**Interviewer:** A tyrosine on a target helix, with other tyrosines nearby, gives this site an aromatic face. The target is putative calcium-binding protein CML34 from Folsomia candida.

Its sequence is: MAHNRRYDHYEVEAVFKKMPTFNDDTIDVTDLNVFFANMNYTCTDEQRAAYNKYLRDYHNRKLPLDLAVACLAVIDDPKEMMRHNVTALDQNKDGIIDEAEFKCIVQLLLVHDPTFPKVDYAKFFEEADTDGDGQVTIEEAVEWIGKNTKK

The starting minibinder is: SNYNFEGLGEEELRLMIVRIRIKSLFDEIRDYVPEEKRERYRDLVRRLEEAGNSREAFREILDELYEVLRKIPDREKKYTYIARMDNIMFILQ

Folding the sequences together gives this model.
Amino acid sequence: MAHNRRYDHYEVEAVFKKMPTFNDDTIDVTDLNVFFANMNYTCTDEQRAAYNKYLRDYHNRKLPLDLAVACLAVIDDPKEMMRHNVTALDQNKDGIIDEAEFKCIVQLLLVHDPTFPKVDYAKFFEEADTDGDGQVTIEEAVEWIGKNTKK
Amino acid sequence: SNYNFEGLGEEELRLMIVRIRIKSLFDEIRDYVPEEKRERYRDLVRRLEEAGNSREAFREILDELYEVLRKIPDREKKYTYIARMDNIMFILQ
């Protein structure tokens, strides 16, 4: 995966407003490649296709300025993103991850990274249950995910 | 672990995850929503409660949520929550 730096909000705005199709705080998706190039933003062809599809489906073929700033200037820690995902699965806040929830977590990870390595529940449970009490907590699951995800 | 994920197909599981993620985002943003968007925010919360696991309902909720988030006065929270919403939209696809 390509690595991009954290962008300053004002530099994103400055480049965005210079795009040929800039109007009313949006640009057309036809400027997306030029916008990424002028930001020195690196992404794969697959990621670019996904962005185009998303903007067509949900944003009427336009990229809003605030979305561009959010995406380029807000660097989400992958581990903290997974903490949000795992925590959301535990509605009653009992903090315990079972096999069905693990399968759900794996499906969620595969949406974000189709190359996520195969791992079964037995390996997950053995590695993640660090206190050996027969239960895996949210924190144990998040730490395991951090050690076992591709960067 | 209160969710029953057993027997769910991939599509059903994805929609359930999306619902959970939207609910979590609503809980986080509650105190940041400006007065001018408070009524719309409450309407979106109610619509989520009524939506079941409907893909079309989630899409409509998320489209309208963007207009609430962009009005959050705290710029760092605004962009943080827009990024969170964007992640949910990507999962919904």
């Amino acid at each position: 995966m390509a690595h991009n730096r954290r962008y300053d909000h004002y530099e994103v705005e400055a480049v965005f407003k210079k795009m040929p199709t800039f109007n009313d705080d949006t640009i057309d998706v036809t400027d997306l490649n030029v916008f990424f190039a002028n930001m020195n933003y690196t992404c794969t062809d697959e990621q670019r296709a996904a962005y185009n599809k998303y903007l067509r489906d949900y944003h009427n073929r336009k990229l809003p300025l605030d979305l561009a700033v959010a995406c380029l200037a807000v660097i989400d820690d992958p581990k903290e993103m997974m903490r949000h995902n795992v925590t959301a699965l535990d509605q009653n806040k009992d903090g315990i991850i079972d096999e069905a929830e693990f399968k759900c977590i794996v499906q969620l990870l595969l949406v974000h990274d189709p190359t996520f390595p195969k791992v079964d529940y037995a390996k997950f449970f053995e590695e993640a249950d660090t206190d050996g009490d027969g239960q895996v907590t949210i924190e144990e699951a998040v730490e395991w995910i951090g050690k076992n995800t591709k960067k | 672990s209160n969710y029953n994920f057993e027997g769910l197909g991939e599509e059903e599981l994805r929609l359930m995850i999306v619902r959970i993620r939207i609910k979590s985002l609503f809980d986080e943003i509650r105190d940041y929503v400006p007065e001018e968007k408070r009524e719309r925010y409450r309407d979106l919360v109610r619509r989520l409660e009524e939506a079941g696991n409907s893909r079309e309902a989630f899409r409509e909720i998320l489209d309208e949520l963007y207009e609430v988030l962009r009005k959050i006065p705290d710029r760092e929270k605004k962009y943080t929550y827009i990024a969170r919403m964007d992640n949910i939209m990507f999962i919904l696809q």

**Designer:** Every structure and binding verdict here comes from computation rather than experiment.

**Interviewer:** Any predicted binding penalty from changing binder Tyr3 to Arg?

**Designer:** None, and no bonus either. This loop tyrosine rests against target Leu89 and Gln91, whereas arginine only grazes target Asp98. That packing seems dispensable, and the starting design remains the incumbent, the best so far.

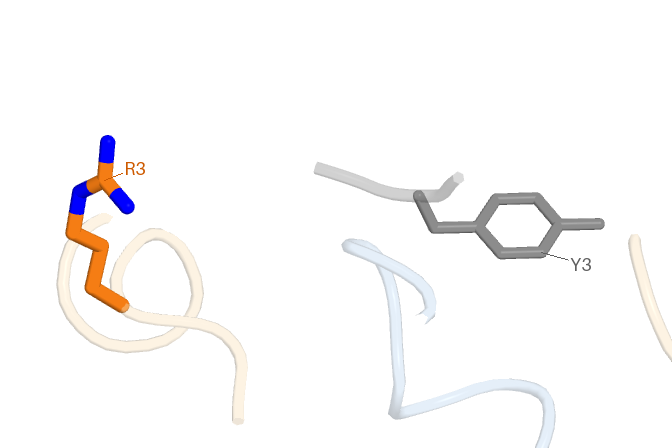
Tyr3 to Arg, with the old binder laid onto the new pose, the old side chain gray and the new orange; target residues, otherwise blue, are too distant to draw. Each close-up shows one of several predicted models, with close polar atoms joined by dashes; the text counts only contacts that most of the models share.

**Interviewer:** Which better describes the variant with Tyr3 to Phe and Arg70 to Ala: a stronger predicted binder, or a weaker one?

**Designer:** A weaker one. Binder Arg70, on helix 3, only brushes target Asp66 in the incumbent. The variant has no reliable pose, so contacts cannot tell us which substitution matters.

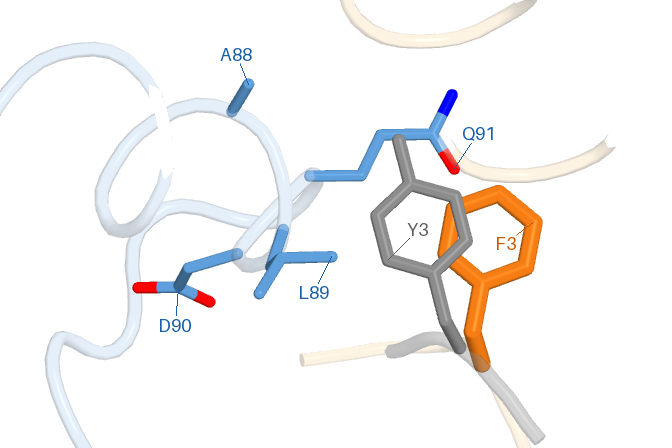
Tyr3 to Phe, laid onto the earlier pose beside target Leu89 and Gln91.

**Interviewer:** Is Lys78 to Asn with Tyr79 to Trp a predicted gain in affinity?

**Designer:** No, computed affinity falls. On binder helix 4, Lys78 forms a salt bridge with target Asp66, while Tyr79 hydrogen-bonds to that aspartate and lies against target His9, Val69 and Ala70. Losing the charge and hydroxyl plausibly disrupts this arrangement, though the new pose is uncertain.

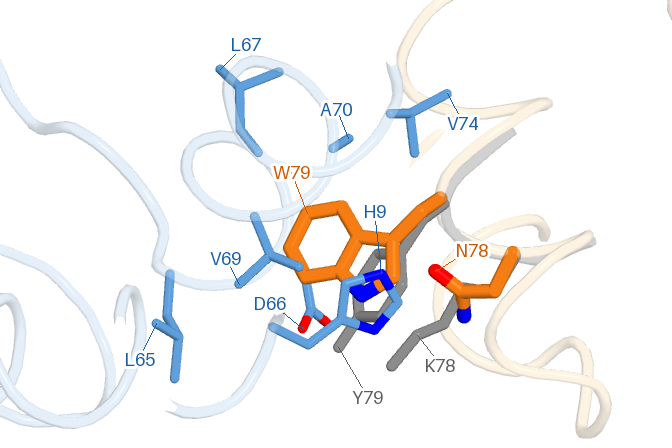
Lys78 to Asn and Tyr79 to Trp, laid onto the earlier pose near target His9, Asp66 and Val69.

**Interviewer:** Is the variant with Asp63 to Ser and Arg84 to Tyr expected to bind worse?

**Designer:** No, better, and both substitutions carry forward. Binder position 63, on helix 3, skims target Tyr58 either way. On helix 4, binder Arg84 packs against and hydrogen-bonds to target His84; tyrosine gives up that bond but covers both target Met81 and His84. A ring may suit this surface better, although neither substitution is tested alone.

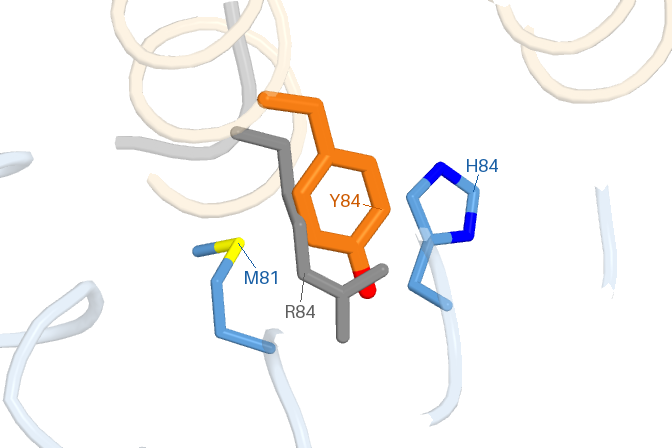
Arg84 to Tyr beside target Met81 and His84.

**Interviewer:** Any modelled penalty from Ser1 to Asn with Glu28 to Phe?

**Designer:** Yes, a large one. In the incumbent, binder Ser1 hydrogen-bonds to target Glu101 and makes a backbone hydrogen bond with target Asn92. Binder Glu28, on helix 1, hardly reaches target His84. Disturbing the terminal bonds or exposing a greasy ring could be responsible, but no dependable pose settles it.

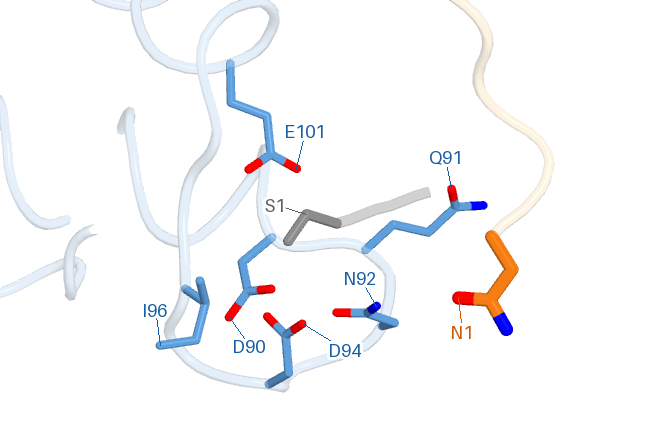
Ser1 to Asn, laid onto the earlier pose near target Asn92 and Glu101.

**Interviewer:** Does Asn87 to Tyr make a stronger or weaker predicted binder?

**Designer:** A weaker one. The asparagine, on helix 4, sits against target Met81. Tyrosine may be too bulky there, though the variant cannot be placed confidently.

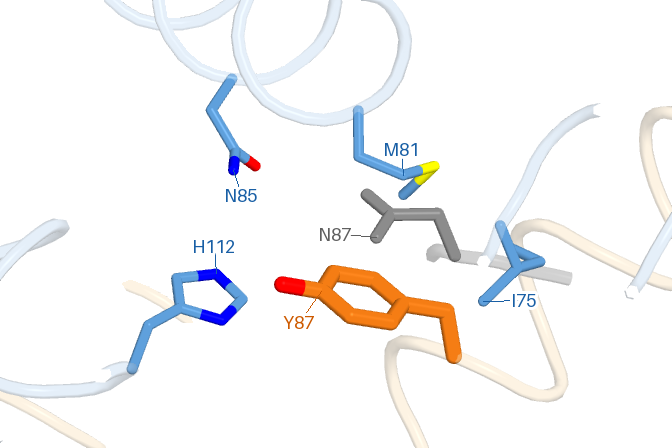
Asn87 to Tyr among target Ile75, Met81, Asn85 and His112.

**Interviewer:** Does Met89 to Leu with Ile91 to Ser raise computed affinity?

**Designer:** No, it is essentially unchanged, so the incumbent stays. On helix 4, the methionine spans target Tyr54 and Tyr58, while leucine keeps only Tyr54. Serine gives up the isoleucine's packing against target Leu108. Elsewhere, binder Asp86 loses its contacts with target Tyr54, while binder Leu13 and Ile17 pick up target Gln107, perhaps compensating.

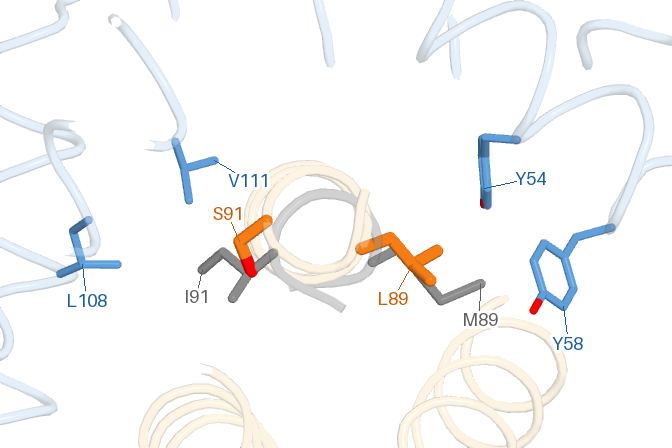
Met89 to Leu and Ile91 to Ser with target Tyr54, Tyr58, Leu108 and Val111.

**Interviewer:** Is the Phe90 to Asp variant expected to bind worse?

**Designer:** Yes, worse. This helix 4 ring nestles against target Ala50, Tyr51 and Tyr54. No trustworthy pose emerges, but a short, charged side chain would probably lose that packing and be costly to pull out of water.

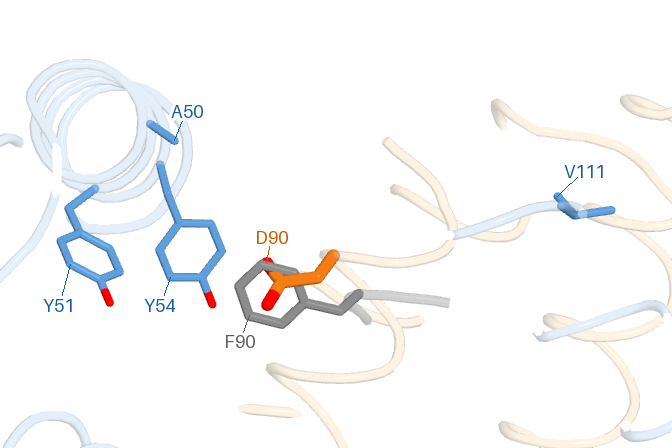
Phe90 to Asp near target Ala50, Tyr51 and Tyr54.

**Interviewer:** Any predicted penalty from Met89 to Phe?

**Designer:** None, and no bonus either, so methionine stays. Like leucine, phenylalanine keeps target Tyr54 and drops target Tyr58, and binder Asp86 again loses its hydrogen bond. Position 89 appears to accept several hydrophobic shapes.

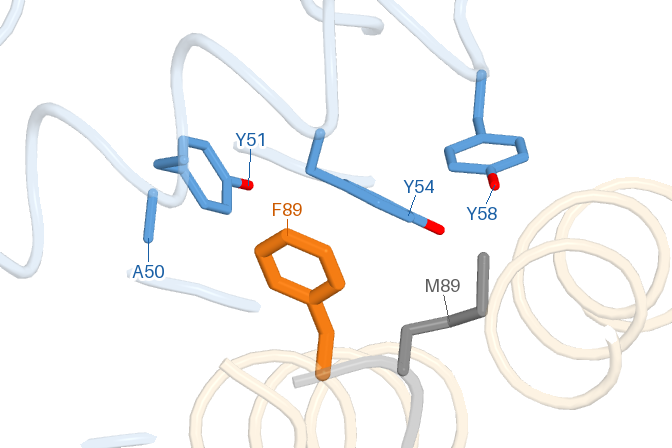
Met89 to Phe beside target Tyr54 and Tyr58.

**Interviewer:** With Glu10 to Asp and Arg14 to Lys, is modelled binding stronger or weaker?

**Designer:** Neither; it is about equivalent, and the pair is not kept. Both helix 1 substitutions preserve charge at the interface's fringe. The glutamate has no steady partner and the arginine just brushes target Val111; their replacements merely graze target Gln107.

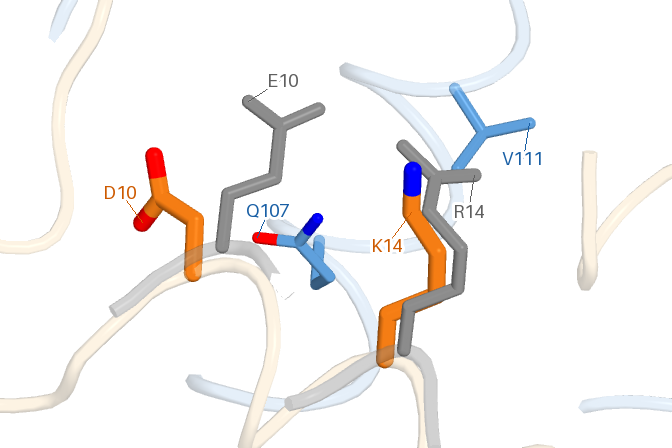
Glu10 to Asp and Arg14 to Lys near target Gln107 and Val111.

**Interviewer:** Is Phe5 to Tyr a predicted gain-of-affinity substitution?

**Designer:** No, computed affinity is about the same, so phenylalanine stays. Either ring in this loop leans on target Cys104, with tyrosine exchanging target Glu101 for Ala100. The added hydroxyl finds no hydrogen-bond partner on the target.

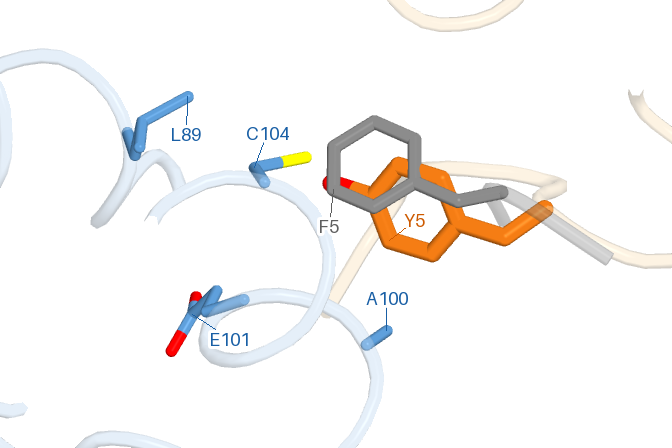
Phe5 to Tyr with target Leu89, Ala100, Glu101 and Cys104.

**Interviewer:** Is the variant with Ala83 to Lys and Phe90 to Tyr expected to bind worse?

**Designer:** No, about equally, and the incumbent stands. On helix 4, the alanine touches target Ala70 and Val74, while lysine retains only Val74. The ring at binder position 90 moves from the tyrosine patch to target Val111 and His112, hydrogen-bonding to the valine's backbone. It looks like an even trade.

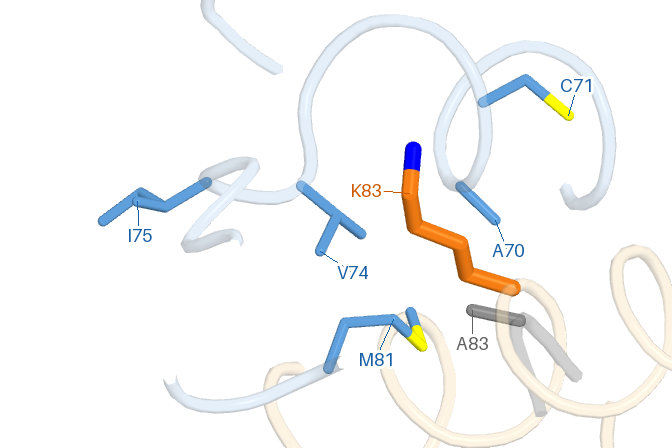
Ala83 to Lys near target Ala70, Val74 and Ile75.

**Interviewer:** Any computed penalty from Ser24 to Arg with Ala83 to Leu?

**Designer:** Yes, a penalty. On helix 1, arginine keeps the serine's contact with target Ala88 and adds target Thr87. Leucine, however, loses target Val74 and scarcely meets Ala70, while binder Asn87 comes off target Met81. Branched leucine might fit less easily than flexible lysine, but the arginine could also be responsible.

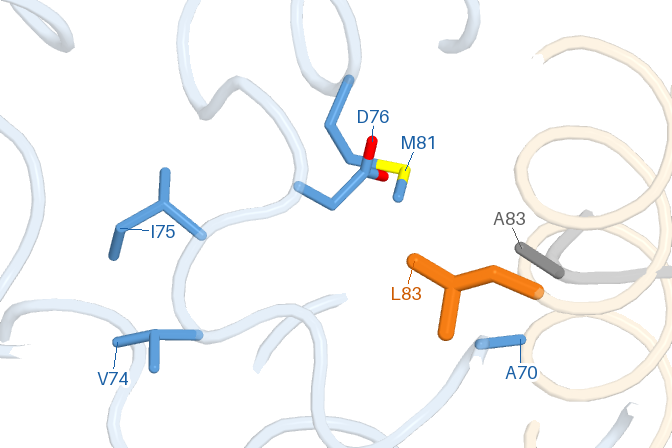
Ala83 to Leu near target Ala70, Val74 and Met81.

**Interviewer:** Is the variant with Ser1 to Gln and Leu13 to Phe a stronger or weaker predicted binder?

**Designer:** A weaker one. Glutamine loses the serine's hydrogen bonds with target Asn92 and Glu101 and finds no lasting partner. On helix 1, phenylalanine keeps the leucine's contact with target Cys104 and adds target Gln107. Both variants replacing binder Ser1 fare worse, suggesting that it matters, though neither isolates it.

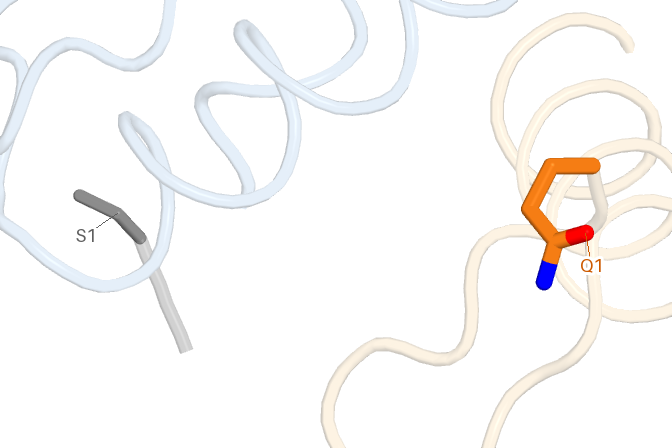
Ser1 to Gln, with the old binder laid onto the new pose and no target residue close enough to draw.

**Interviewer:** Is Asp86 to Leu a predicted gain-of-affinity substitution?

**Designer:** Yes, computed affinity improves greatly, making this the incumbent. The aspartate, on helix 4, hydrogen-bonds to target Tyr54 and lies against both that ring and target Leu67. Leucine keeps both packing partners without the bond, which earlier variants also shed at no net cost. The likely benefit is replacing a partly buried charge with a hydrocarbon suited to these neighbours. Elsewhere, binder Ser63, Tyr66 and Lys78 gain packing against target Tyr58, Leu67 and Asp66, respectively, while binder Arg59 leaves target Tyr58 and binder Gln93 leaves target Tyr54.

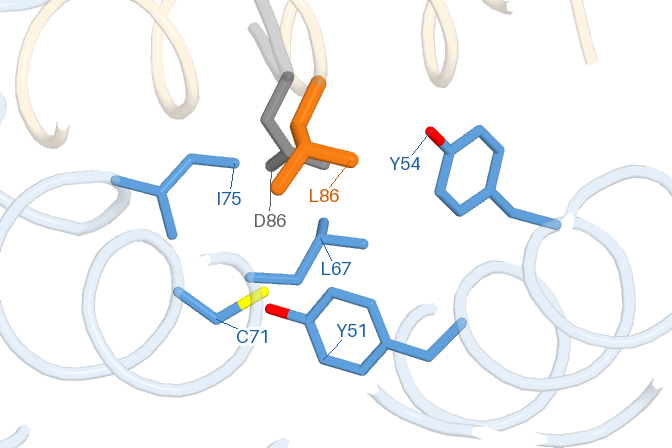
Asp86 to Leu among target Tyr51, Tyr54, Leu67, Cys71 and Ile75.

**Interviewer:** Which design ranks best overall?

**Designer:** The one combining Asp63 to Ser, Arg84 to Tyr and Asp86 to Leu. It has a confidently modelled interface and is predicted to bind far better than the start.

Its sequence is: SNYNFEGLGEEELRLMIVRIRIKSLFDEIRDYVPEEKRERYRDLVRRLEEAGNSREAFREILSELYEVLRKIPDREKKYTYIAYMLNIMFILQ

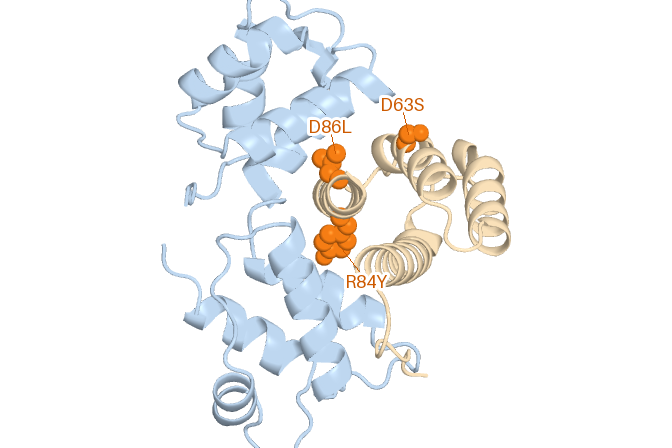
The final complex, with the target pale blue, the binder pale orange and the substituted Ser63, Tyr84 and Leu86 side chains as orange spheres.

**Interviewer:** What does this target want from a binder?

**Designer:** The predictions favor a largely hydrophobic face on binder helix 4. The clearest preference is leucine over aspartate at 86, against target Tyr54 and Leu67. Around it, they favor an aromatic ring at 90, a hydrophobic side chain at 89 and compact asparagine at 87. Tyrosine at 84, against target Met81 and His84, is favored in combination with serine at 63.

Paired substitutions more tentatively support keeping the polar anchors: binder Lys78 and Tyr79 at target Asp66, and binder Ser1, although its hydrogen bonds are not among the final model's contacts. The predictions argue against aspartate at binder position 86 or 90, tyrosine at 87, and leucine at 83 together with arginine at 24.